Nanobody design against an allene oxide cyclase barrel-like protein

Target, an allene oxide cyclase barrel-like domain-containing protein from Actinomycetes (possibly a single domain of it): MAEDKVMKFVAKPINREVFKNGSSETNIGDRSLFTHALFRDGEEVGFDGGACTVVRIEDDGRYYILCNVSMMLPEGTIAFQTFVEEVFPPPPFYAAITGGTGEYRGISGEMHIDPASPDTHYYTLYLD

Starting binder, a nanobody (VHH): EVQLVESGGGLVQAGGSLRLSCVASGIPDPEFIQAWYRQPPGNERDWVATINVIQQKYADSVKGRFTVSRDNAKNTLYLQMNSLEPEDTATYYCWDYYRDIWGQGTLVTVSS

Predicted complex (target, then binder):
Amino acid sequence: MAEDKVMKFVAKPINREVFKNGSSETNIGDRSLFTHALFRDGEEVGFDGGACTVVRIEDDGRYYILCNVSMMLPEGTIAFQTFVEEVFPPPPFYAAITGGTGEYRGISGEMHIDPASPDTHYYTLYLD
Amino acid sequence: EVQLVESGGGLVQAGGSLRLSCVASGIPDPEFIQAWYRQPPGNERDWVATINVIQQKYADSVKGRFTVSRDNAKNTLYLQMNSLEPEDTATYYCWDYYRDIWGQGTLVTVSS
């Protein structure tokens, strides 16, 4: 019997810090750094850390961020990357699972991220 | 350090207008992203409007009736609410995205 492998986490923001590369509100190279506490089945199991960088600004003011994040879990790490327009409130989006360490060596697939509220984000990993 | 204080809520008749203010203190540069959210009685907190230097965006339920604006010299975020409906009854909160802080809220009651 074939089974799809799905992993789910709840991510709760711990901190966020913004570094601006200029005087306007949004600049190429602006970077946010952040961490989240990670919960699996209601139990805190680790945290993630990541960065998003503004890499493109359109003439109408829309802008795009490239984000890299790594999850630190008891079994190892899982890394993911996404490239999206930054929108407030952020809609759900997908990220590519770019790799893992420890028990996650060889991990691949994609990840759904639902930033459902400012306090709570839902991660669903769809593994190959 | 950073604090957000909302004001301007109150009781208003349907069809009326209110202007909400959110004064930010302890922010040395007015280049942050801010938003208005509201929590109707017995319901979850819903997004209303977002502003940064580049964009103003609105929830579909308030487009054309609400206007978000910012006075950077006063570190004040505004929400002009026109053509109010009873469904707009809620506690309104301002939110600073980058610092993840909220104000205490201001109650808006729209009577029919």

The site comprised target strand residues Pro13 to Arg16, Val18 and Gly61 to Tyr63, along with loop residues Ser24, Glu25, Val87 to Pro89, Pro118 and Asp119. Numbering is sequential along each chain and follows no antibody scheme. All structures and binding effects here were computed, and none was measured. Each variant carried substitutions in the nanobody and was compared with the running best, initially the starting design, which could not be placed reliably on the target.

1. Ile33→Leu + Tyr98→Trp, in CDR1 and CDR3, came out behind in the prediction. Rebranching an aliphatic side chain and enlarging an aromatic one still gave no reliable placement, so there were no contacts to explain the decline. The starting design remained the running best.

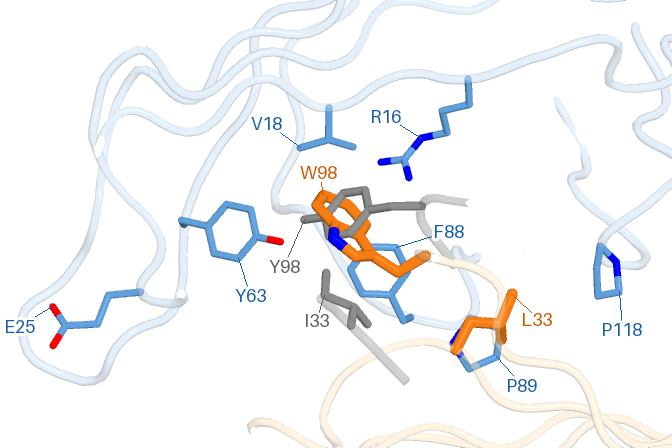
Tyr98→Trp + Ile33→Leu with target Arg16, Val18 and Phe88; in close-ups, old side chains are gray, new ones orange and target residues blue. These views use one predicted model apiece and draw its polar contacts as dashes; the text goes by what most predictions agree on, which may be fewer bonds.

2. Asp100→Leu, in CDR3, was predicted to strengthen binding greatly. The nanobody now had a defined position, with Leu100 resting against target Asn15 and Arg16. Although arginine is charged, its stem is nonpolar, and leucine could probably cover this stretch of strand without the cost of stripping water from a carboxylate. This variant became the running best.

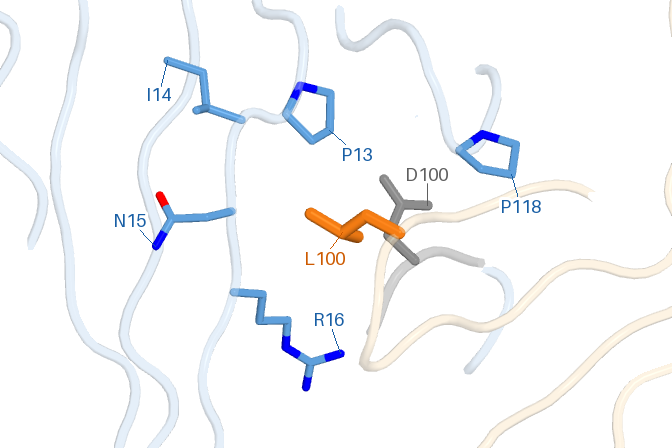
Asp100→Leu with target Pro13, Ile14, Asn15 and Arg16.

3. Ile54→Arg + Gln55→Arg + Tyr98→Asn was predicted to be beneficial. In CDR2, Ile54 had leaned on target Glu25, whereas Arg54 made a backbone hydrogen bond with it. Gln55 had lacked a steady partner, and Arg55 brushed target Gly61, Arg62 and Glu85. In CDR3, Asn98 traded the tyrosine's packing against target Val18 for light contact with Arg16 and Val18. Positive charge near the glutamates may have helped, though no substitution was isolated. All three were carried forward.

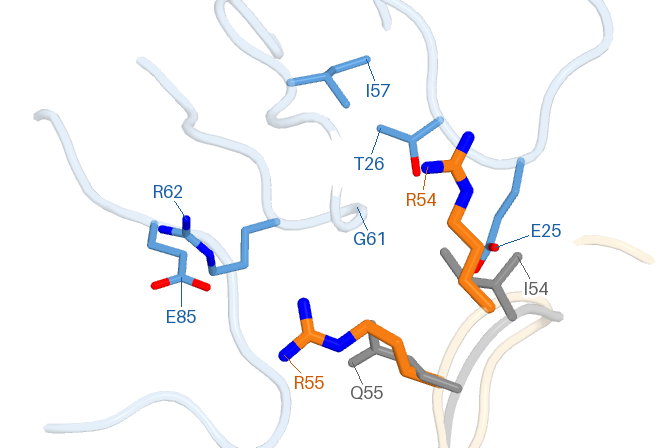
Ile54→Arg + Gln55→Arg with target Glu25, Gly61, Arg62 and Glu85.

4. Asn98→Tyr + Leu100→Phe, both in CDR3, fell far behind in the prediction. Tyr98 regained the packing against target Val18, while Phe100 kept leucine's contacts with target Pro13 and Arg16 but missed Asn15. Binder Arg45 gained a salt bridge to target Asp119, and binder Thr50 lost its hydrogen bond to the backbone of target Phe88. The added rings may have shifted the whole nanobody. Neither was kept.

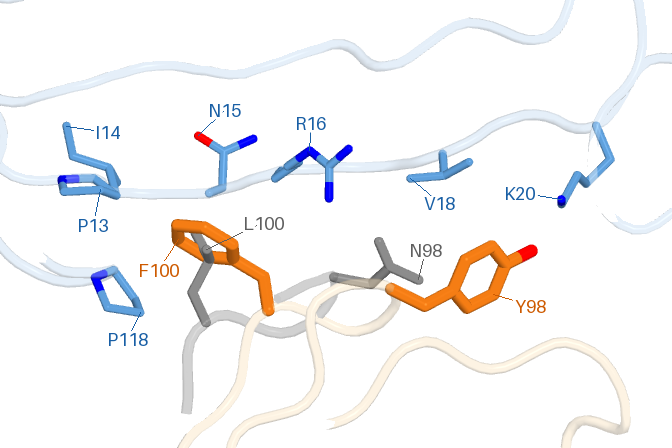
Leu100→Phe + Asn98→Tyr with target Pro13, Asn15, Arg16 and Val18.

5. Thr50→Asn + Leu100→Ile, in CDR2 and CDR3, was predicted to weaken binding. Asn50 still lay against target Phe88 but lacked threonine's hydrogen bond to its backbone. Ile100 retained leucine's partners and added target Ile14. The missing bond was the more visible cost, suggesting that a polar group at position 50 also needed the right reach. The pair was discarded.

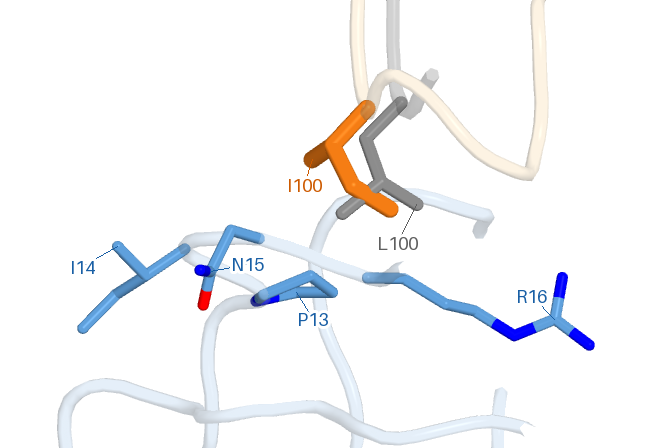
Leu100→Ile with target Pro13, Ile14, Asn15 and Arg16.

6. Thr50→Pro + Arg55→Lys, both in CDR2, was predicted to be strongly deleterious. Proline, which has no hydrogen bond donor, lost both the bond and the packing with target Phe88, and binder Ile33 also left that residue. Lys55 settled against target Asp60 in place of arginine's glancing contacts. Binder Tyr97 gained contacts with target Arg16 and Glu86, and binder Asn98 sat closer to target Val18, but these apparently could not offset the losses at Phe88. Variant 3 remained the running best.

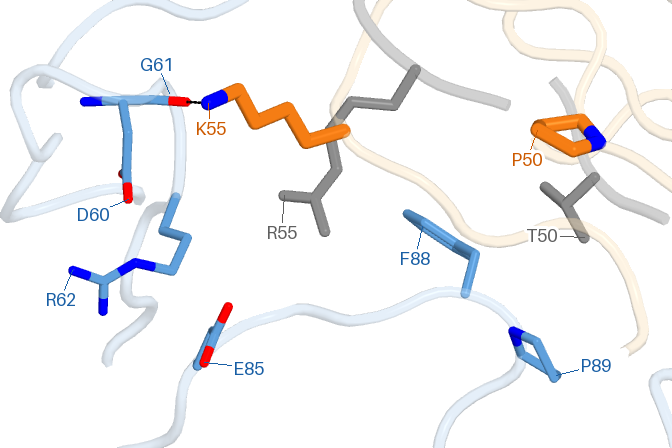
Arg55→Lys + Thr50→Pro with target Asp60, Gly61, Glu85 and Phe88.

7. Pro30→Asp + Glu31→Gly, in CDR1, came out ahead in the prediction. Pro30 had made no lasting contact, whereas Asp30 rested against target Ser24. Gly31 only grazed that serine and gave up the glutamate's salt bridge and packing with target Lys20. Elsewhere, binder Asn52 gained a hydrogen bond to target Tyr63, binder Arg55 closed on target Gly61, and binder Tyr97 made a backbone hydrogen bond with target Arg16. A more flexible CDR1 may have let the neighbouring loops seat better. Both substitutions entered the running best.

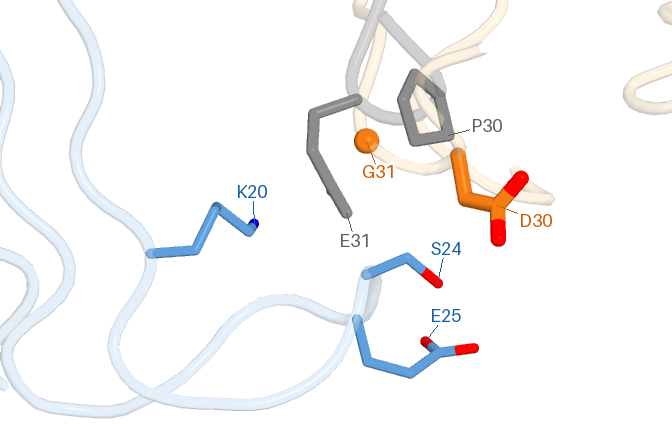
Glu31→Gly + Pro30→Asp with target Lys20, Ser24 and Glu25.

8. Asp30→Gln + Asn52→Val, in CDR1 and CDR2, was predicted to be deleterious. The longer Gln30 left target Ser24 and made only faint contact with Lys20. Val52 lay against target Phe88, but its nonpolar side chain could not reproduce the asparagine's hydrogen bond to target Tyr63. Either loss could have been responsible, and neither substitution was retained.

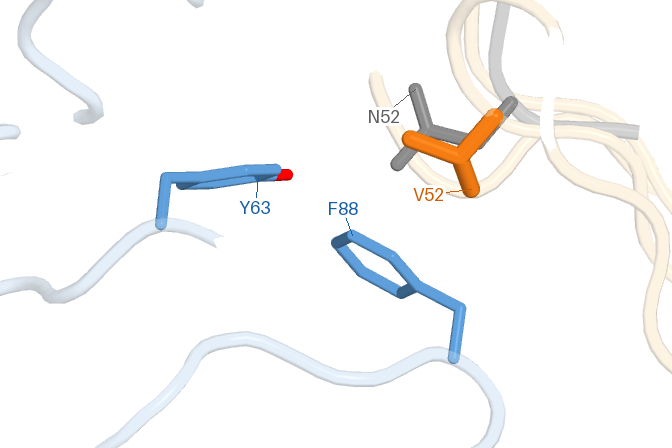
Asn52→Val with target Tyr63 and Phe88.

9. Gln34→Met + Val53→Gly + Tyr97→Leu, one in each CDR, came out behind in the prediction. Position 34 had no steady partner before or after, and position 53 went from skimming target Ser24 and Glu25 to skimming Ser24 alone. Leu97 stayed against target Phe88, but met Arg16 through packing in place of the backbone hydrogen bond. Leucine may have fitted less well than the tyrosine ring, although the other substitutions could also have altered the loops. The set was dropped.

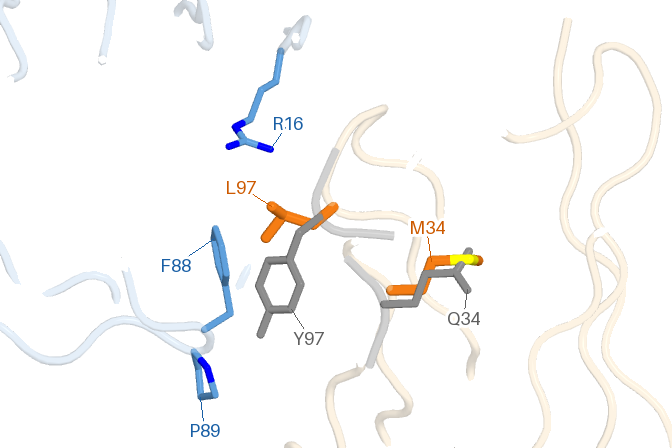
Tyr97→Leu + Gln34→Met with target Arg16, Phe88 and Pro89.

10. Trp95→Lys + Tyr97→Trp, both in CDR3, was predicted to weaken binding severely. Trp95 had covered target Pro118, and Tyr97 had engaged target Arg16 and Phe88, but the variant could no longer be positioned with confidence. Aromatic faces stack well on proline, so a charged lysine was plausibly a poor replacement, and the larger ring at 97 may have added crowding. The running best was unchanged.

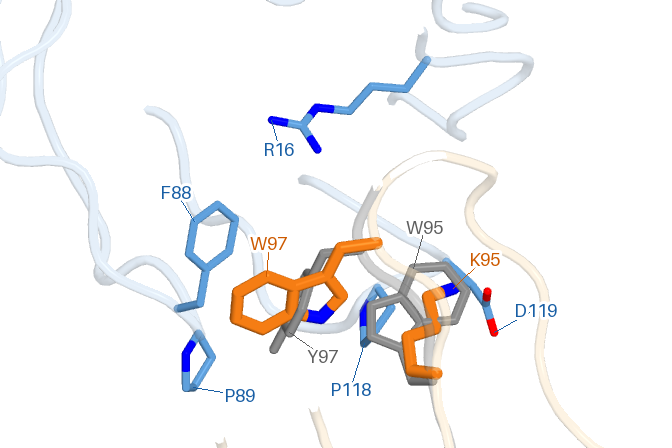
Tyr97→Trp + Trp95→Lys, laid onto the earlier design's pose, with target Arg16, Phe88 and Pro118.

11. Tyr97→Lys + Leu100→Tyr, both in CDR3, landed far behind in the prediction. Lys97 kept tyrosine's contacts and added a salt bridge to target Glu86, but brought positive charge close to target Arg16. Tyr100 touched the same residues as leucine. Binder Val53 gained a backbone hydrogen bond with target Glu25, while binder Asp30, Thr50 and Asn52 lost their respective interactions with target Ser24, the Phe88 backbone and Tyr63. Repulsion or added bulk may have disturbed the fit. Both substitutions were discarded.

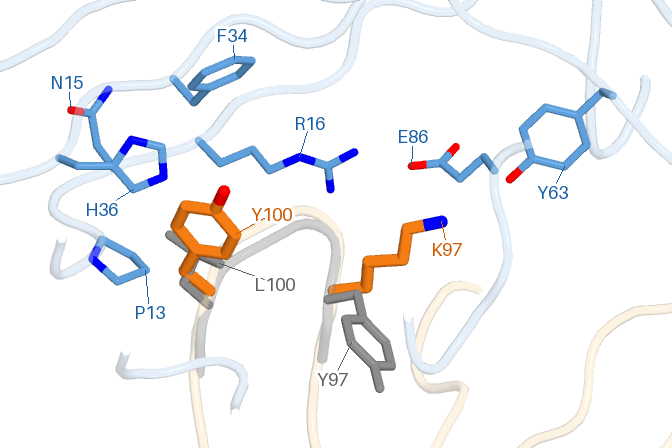
Leu100→Tyr + Tyr97→Lys with target Pro13, Asn15, Arg16 and Glu86.

12. Asp30→Pro + Thr50→Phe, in CDR1 and CDR2, was predicted to be highly deleterious. Restoring Pro30 removed the contact with target Ser24. Phe50 met target Phe88 but could not hydrogen-bond to its backbone. Binder Asn52 also lost its bond to target Tyr63, and binder Arg54 its salt bridge to target Glu25, as might happen if the large ring displaced CDR2. The pair was not carried forward.

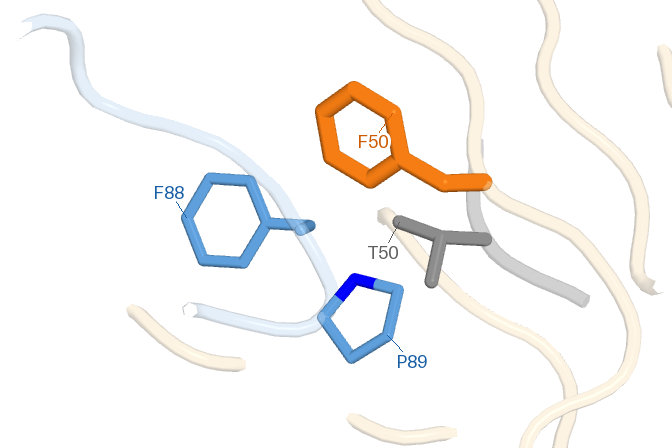
Thr50→Phe with target Phe88 and Pro89.

13. Val53→Arg + Trp95→Thr, in CDR2 and CDR3, brought a large predicted weakening of binding. Where valine had made only light contact, Arg53 hydrogen-bonded to the backbone of target Ser24 but approached the like charge of target Lys20. The small Thr95 no longer reached target Pro118, which binder Tyr97 now touched. Binder Asp30 left target Ser24, Tyr97 lost its backbone bond with target Arg16, and binder Leu100 left target Asn15. Both repulsion and the missing tryptophan were plausible causes. Variant 7 remained the running best.

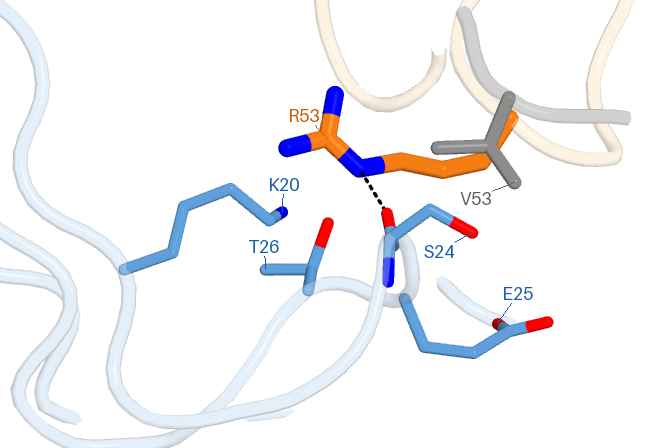
Val53→Arg with target Lys20, Ser24 and Glu25.

14. Tyr97→Asp, in CDR3, was predicted to be strongly deleterious. Asp97 formed a salt bridge with target Arg16 in place of the backbone hydrogen bond and still touched target Phe88, while binder Asp30 lost target Ser24. This lone substitution showed that pairing charges was not enough here. A short carboxylate probably suited the nonpolar surface of Phe88 much less well than a broad ring. Tyr97 was retained.

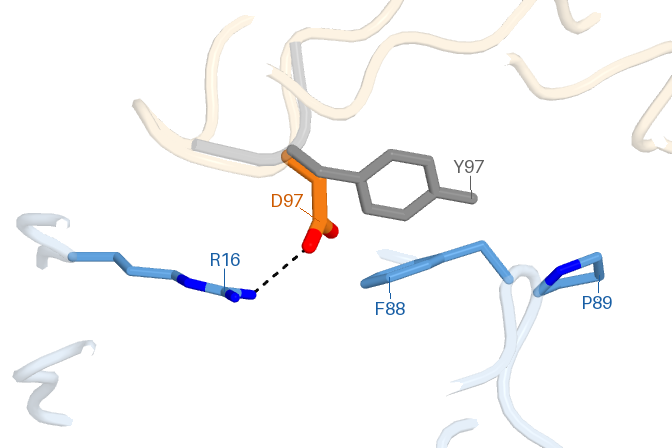
Tyr97→Asp with target Arg16, Phe88 and Pro89.

15. Ile33→Pro + Lys57→Arg, in CDR1 and CDR2, was predicted to strengthen binding. Pro33 preserved isoleucine's contact with target Phe88. Lys57 had merely brushed target Val87 and Phe88, whereas Arg57 lay along Val87 and hydrogen-bonded to the Phe88 backbone. Binder Arg55 eased away from target Gly61, and binder Tyr97 lost its backbone bond with target Arg16. Arginine's reach and hydrogen bond donors offered a likely explanation, though proline may also have helped by stiffening CDR1. This became the running best.

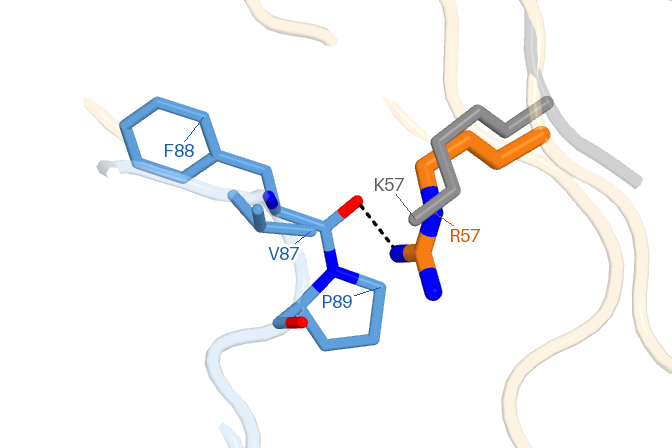
Lys57→Arg with target Val87, Phe88 and Pro89.

16. Val53→Ile + Trp95→Asn + Tyr97→Phe, in CDR2 and CDR3, came out far behind in the prediction. Ile53 pressed more firmly on target Glu25, Asn95 still touched target Pro118, and Phe97 kept tyrosine's contacts with target Phe88 and Pro89. Binder Phe32 gained target Arg16, Val18 and Phe88. However, binder Asp30 left target Ser24, and binder Asn52 and Asn98 lost hydrogen bonds to target Tyr63 and Arg16, respectively. Contacts at the substituted positions did not explain the decline, though asparagine offered Pro118 much less surface than tryptophan. None was kept.

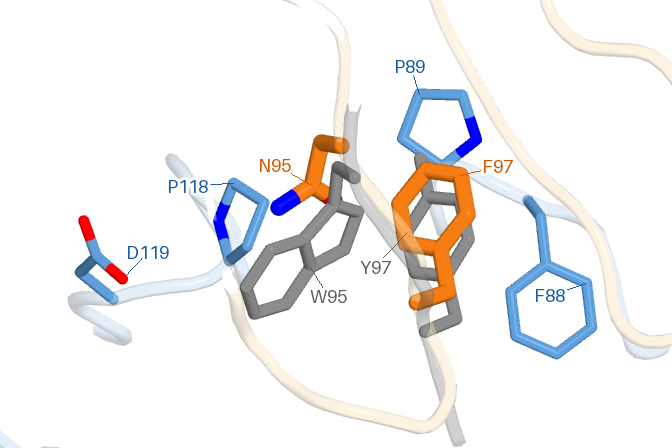
Tyr97→Phe + Trp95→Asn with target Phe88, Pro89 and Pro118.

17. Arg55→Lys + Tyr97→Asp + Asn98→Thr, in CDR2 and CDR3, was predicted to weaken binding sharply. Lys55 turned a light contact into a hydrogen bond with the backbone of target Gly61. Asp97 paired with target Arg16 but abandoned Phe88 and Pro89, and Thr98 lost asparagine's hydrogen bond to Arg16 and its contact with target Val18. Binder Phe32 reached Val18, but binder Asp30 left target Ser24, and the hydrogen bonds from binder Thr50 and Asn52 disappeared. Given variant 14, Asp97 probably contributed. All three were discarded.

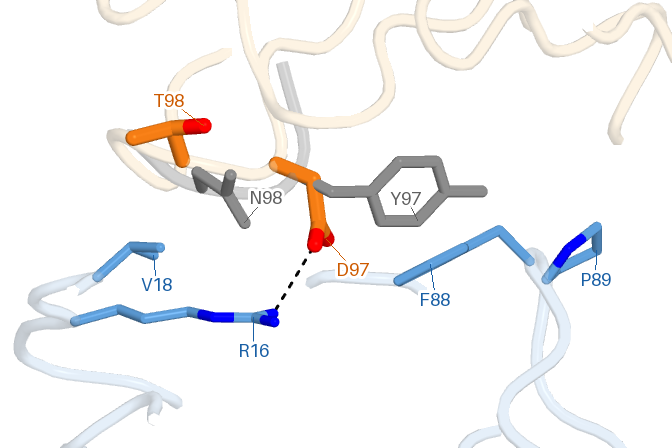
Tyr97→Asp + Asn98→Thr with target Arg16, Val18, Phe88 and Pro89.

18. Pro33→Ile + Tyr97→Asp, in CDR1 and CDR3, was predicted to be deleterious. Ile33 touched target Phe88 as proline had. Asp97 again bridged to target Arg16, keeping Phe88 but losing Pro89. Binder Phe32 gained target Val18 and Lys20, and binder Ala35 gained Phe88, while binder Asp30 left target Ser24. Binder Asn98 lost its bond to Arg16, perhaps because the aspartate competed for it. The running best stayed as it was.

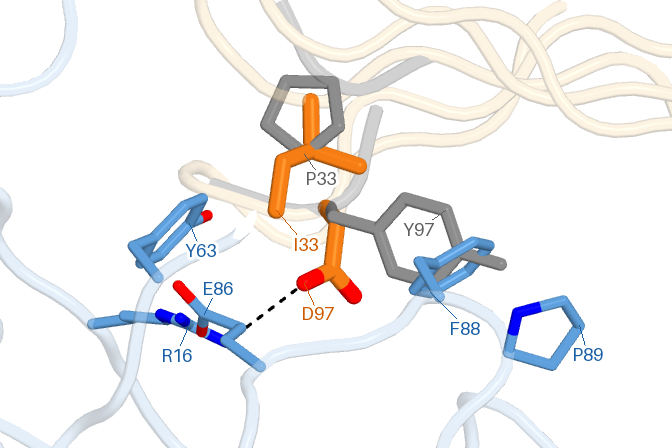
Tyr97→Asp + Pro33→Ile with target Arg16, Phe88 and Pro89.

19. Thr50→Ala + Arg54→Lys, both in CDR2, came out behind in the prediction. Ala50 still touched target Phe88 but had no hydroxyl to bond with its backbone. Lys54, despite keeping the charge, lost the salt bridge to target Glu25. Binder Gln34 and Asn52 gained contact with Phe88, and binder Val53 a backbone bond with Glu25, while binder Asp30, Pro33 and Asn98 lost interactions with target Ser24, Phe88 and Arg16, respectively. The polar anchors given up probably outweighed the gains, and the pair was dropped.

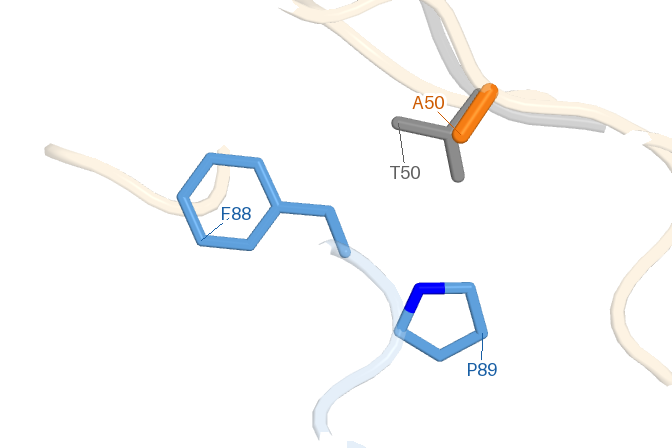
Thr50→Ala with target Phe88 and Pro89.

The overall best was variant 15, which carried Pro30→Asp + Glu31→Gly + Ile33→Pro + Ile54→Arg + Gln55→Arg + Lys57→Arg + Tyr98→Asn + Asp100→Leu. It came out far ahead of the start in the prediction, with a confidently modelled interface.

Final binder: EVQLVESGGGLVQAGGSLRLSCVASGIPDDGFPQAWYRQPPGNERDWVATINVRRQRYADSVKGRFTVSRDNAKNTLYLQMNSLEPEDTATYYCWDYNRLIWGQGTLVTVSS

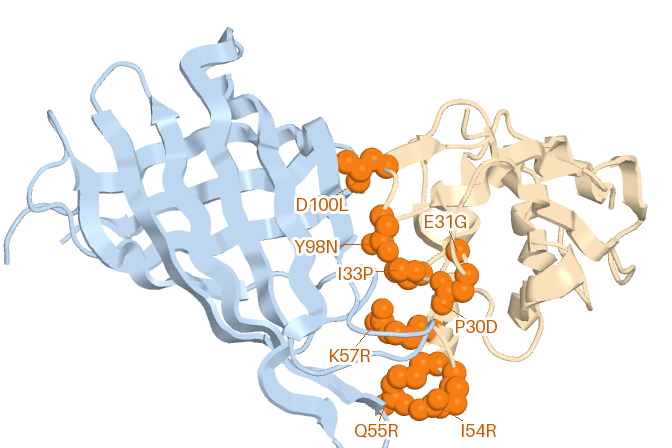
The final complex, with the target pale blue, the binder pale orange and side chains that differ from the start as orange spheres.

The predictions favored a binder that surrounded target Phe88. Binder Pro33, Thr50 and Tyr97 supplied packing, while Thr50 and Arg57 hydrogen-bonded to its backbone. Every variant replacing the small, hydroxyl-bearing Thr50 lost its bond and fell behind, although each carried another substitution. Aromatic side chains covered the target's prolines, with binder Trp47 and Tyr97 on Pro89, and binder Tyr37, Trp95 and Trp102 on Pro118. Trp102 also hydrogen-bonded to target Asp119.

Along the target strand from Pro13 to Arg16, the predictions favored leucine at binder position 100, the only gain traced to a single substitution. Polar side chains completed the interface: binder Asn98 bonded to target Arg16, Asn52 bonded to target Tyr63, Arg54 paired with target Glu25, and Asp30 rested against target Ser24.

The predictions argued most directly against aspartate at binder positions 97 and 100. With less certainty, because the substitutions came in combination, they disfavored any other replacement tried for Tyr97, a smaller residue in place of Trp95, an aromatic ring at 100, and positive charge close to target Arg16 or Lys20. Preserving the fit across all three CDRs generally fared better than adding a salt bridge at its expense.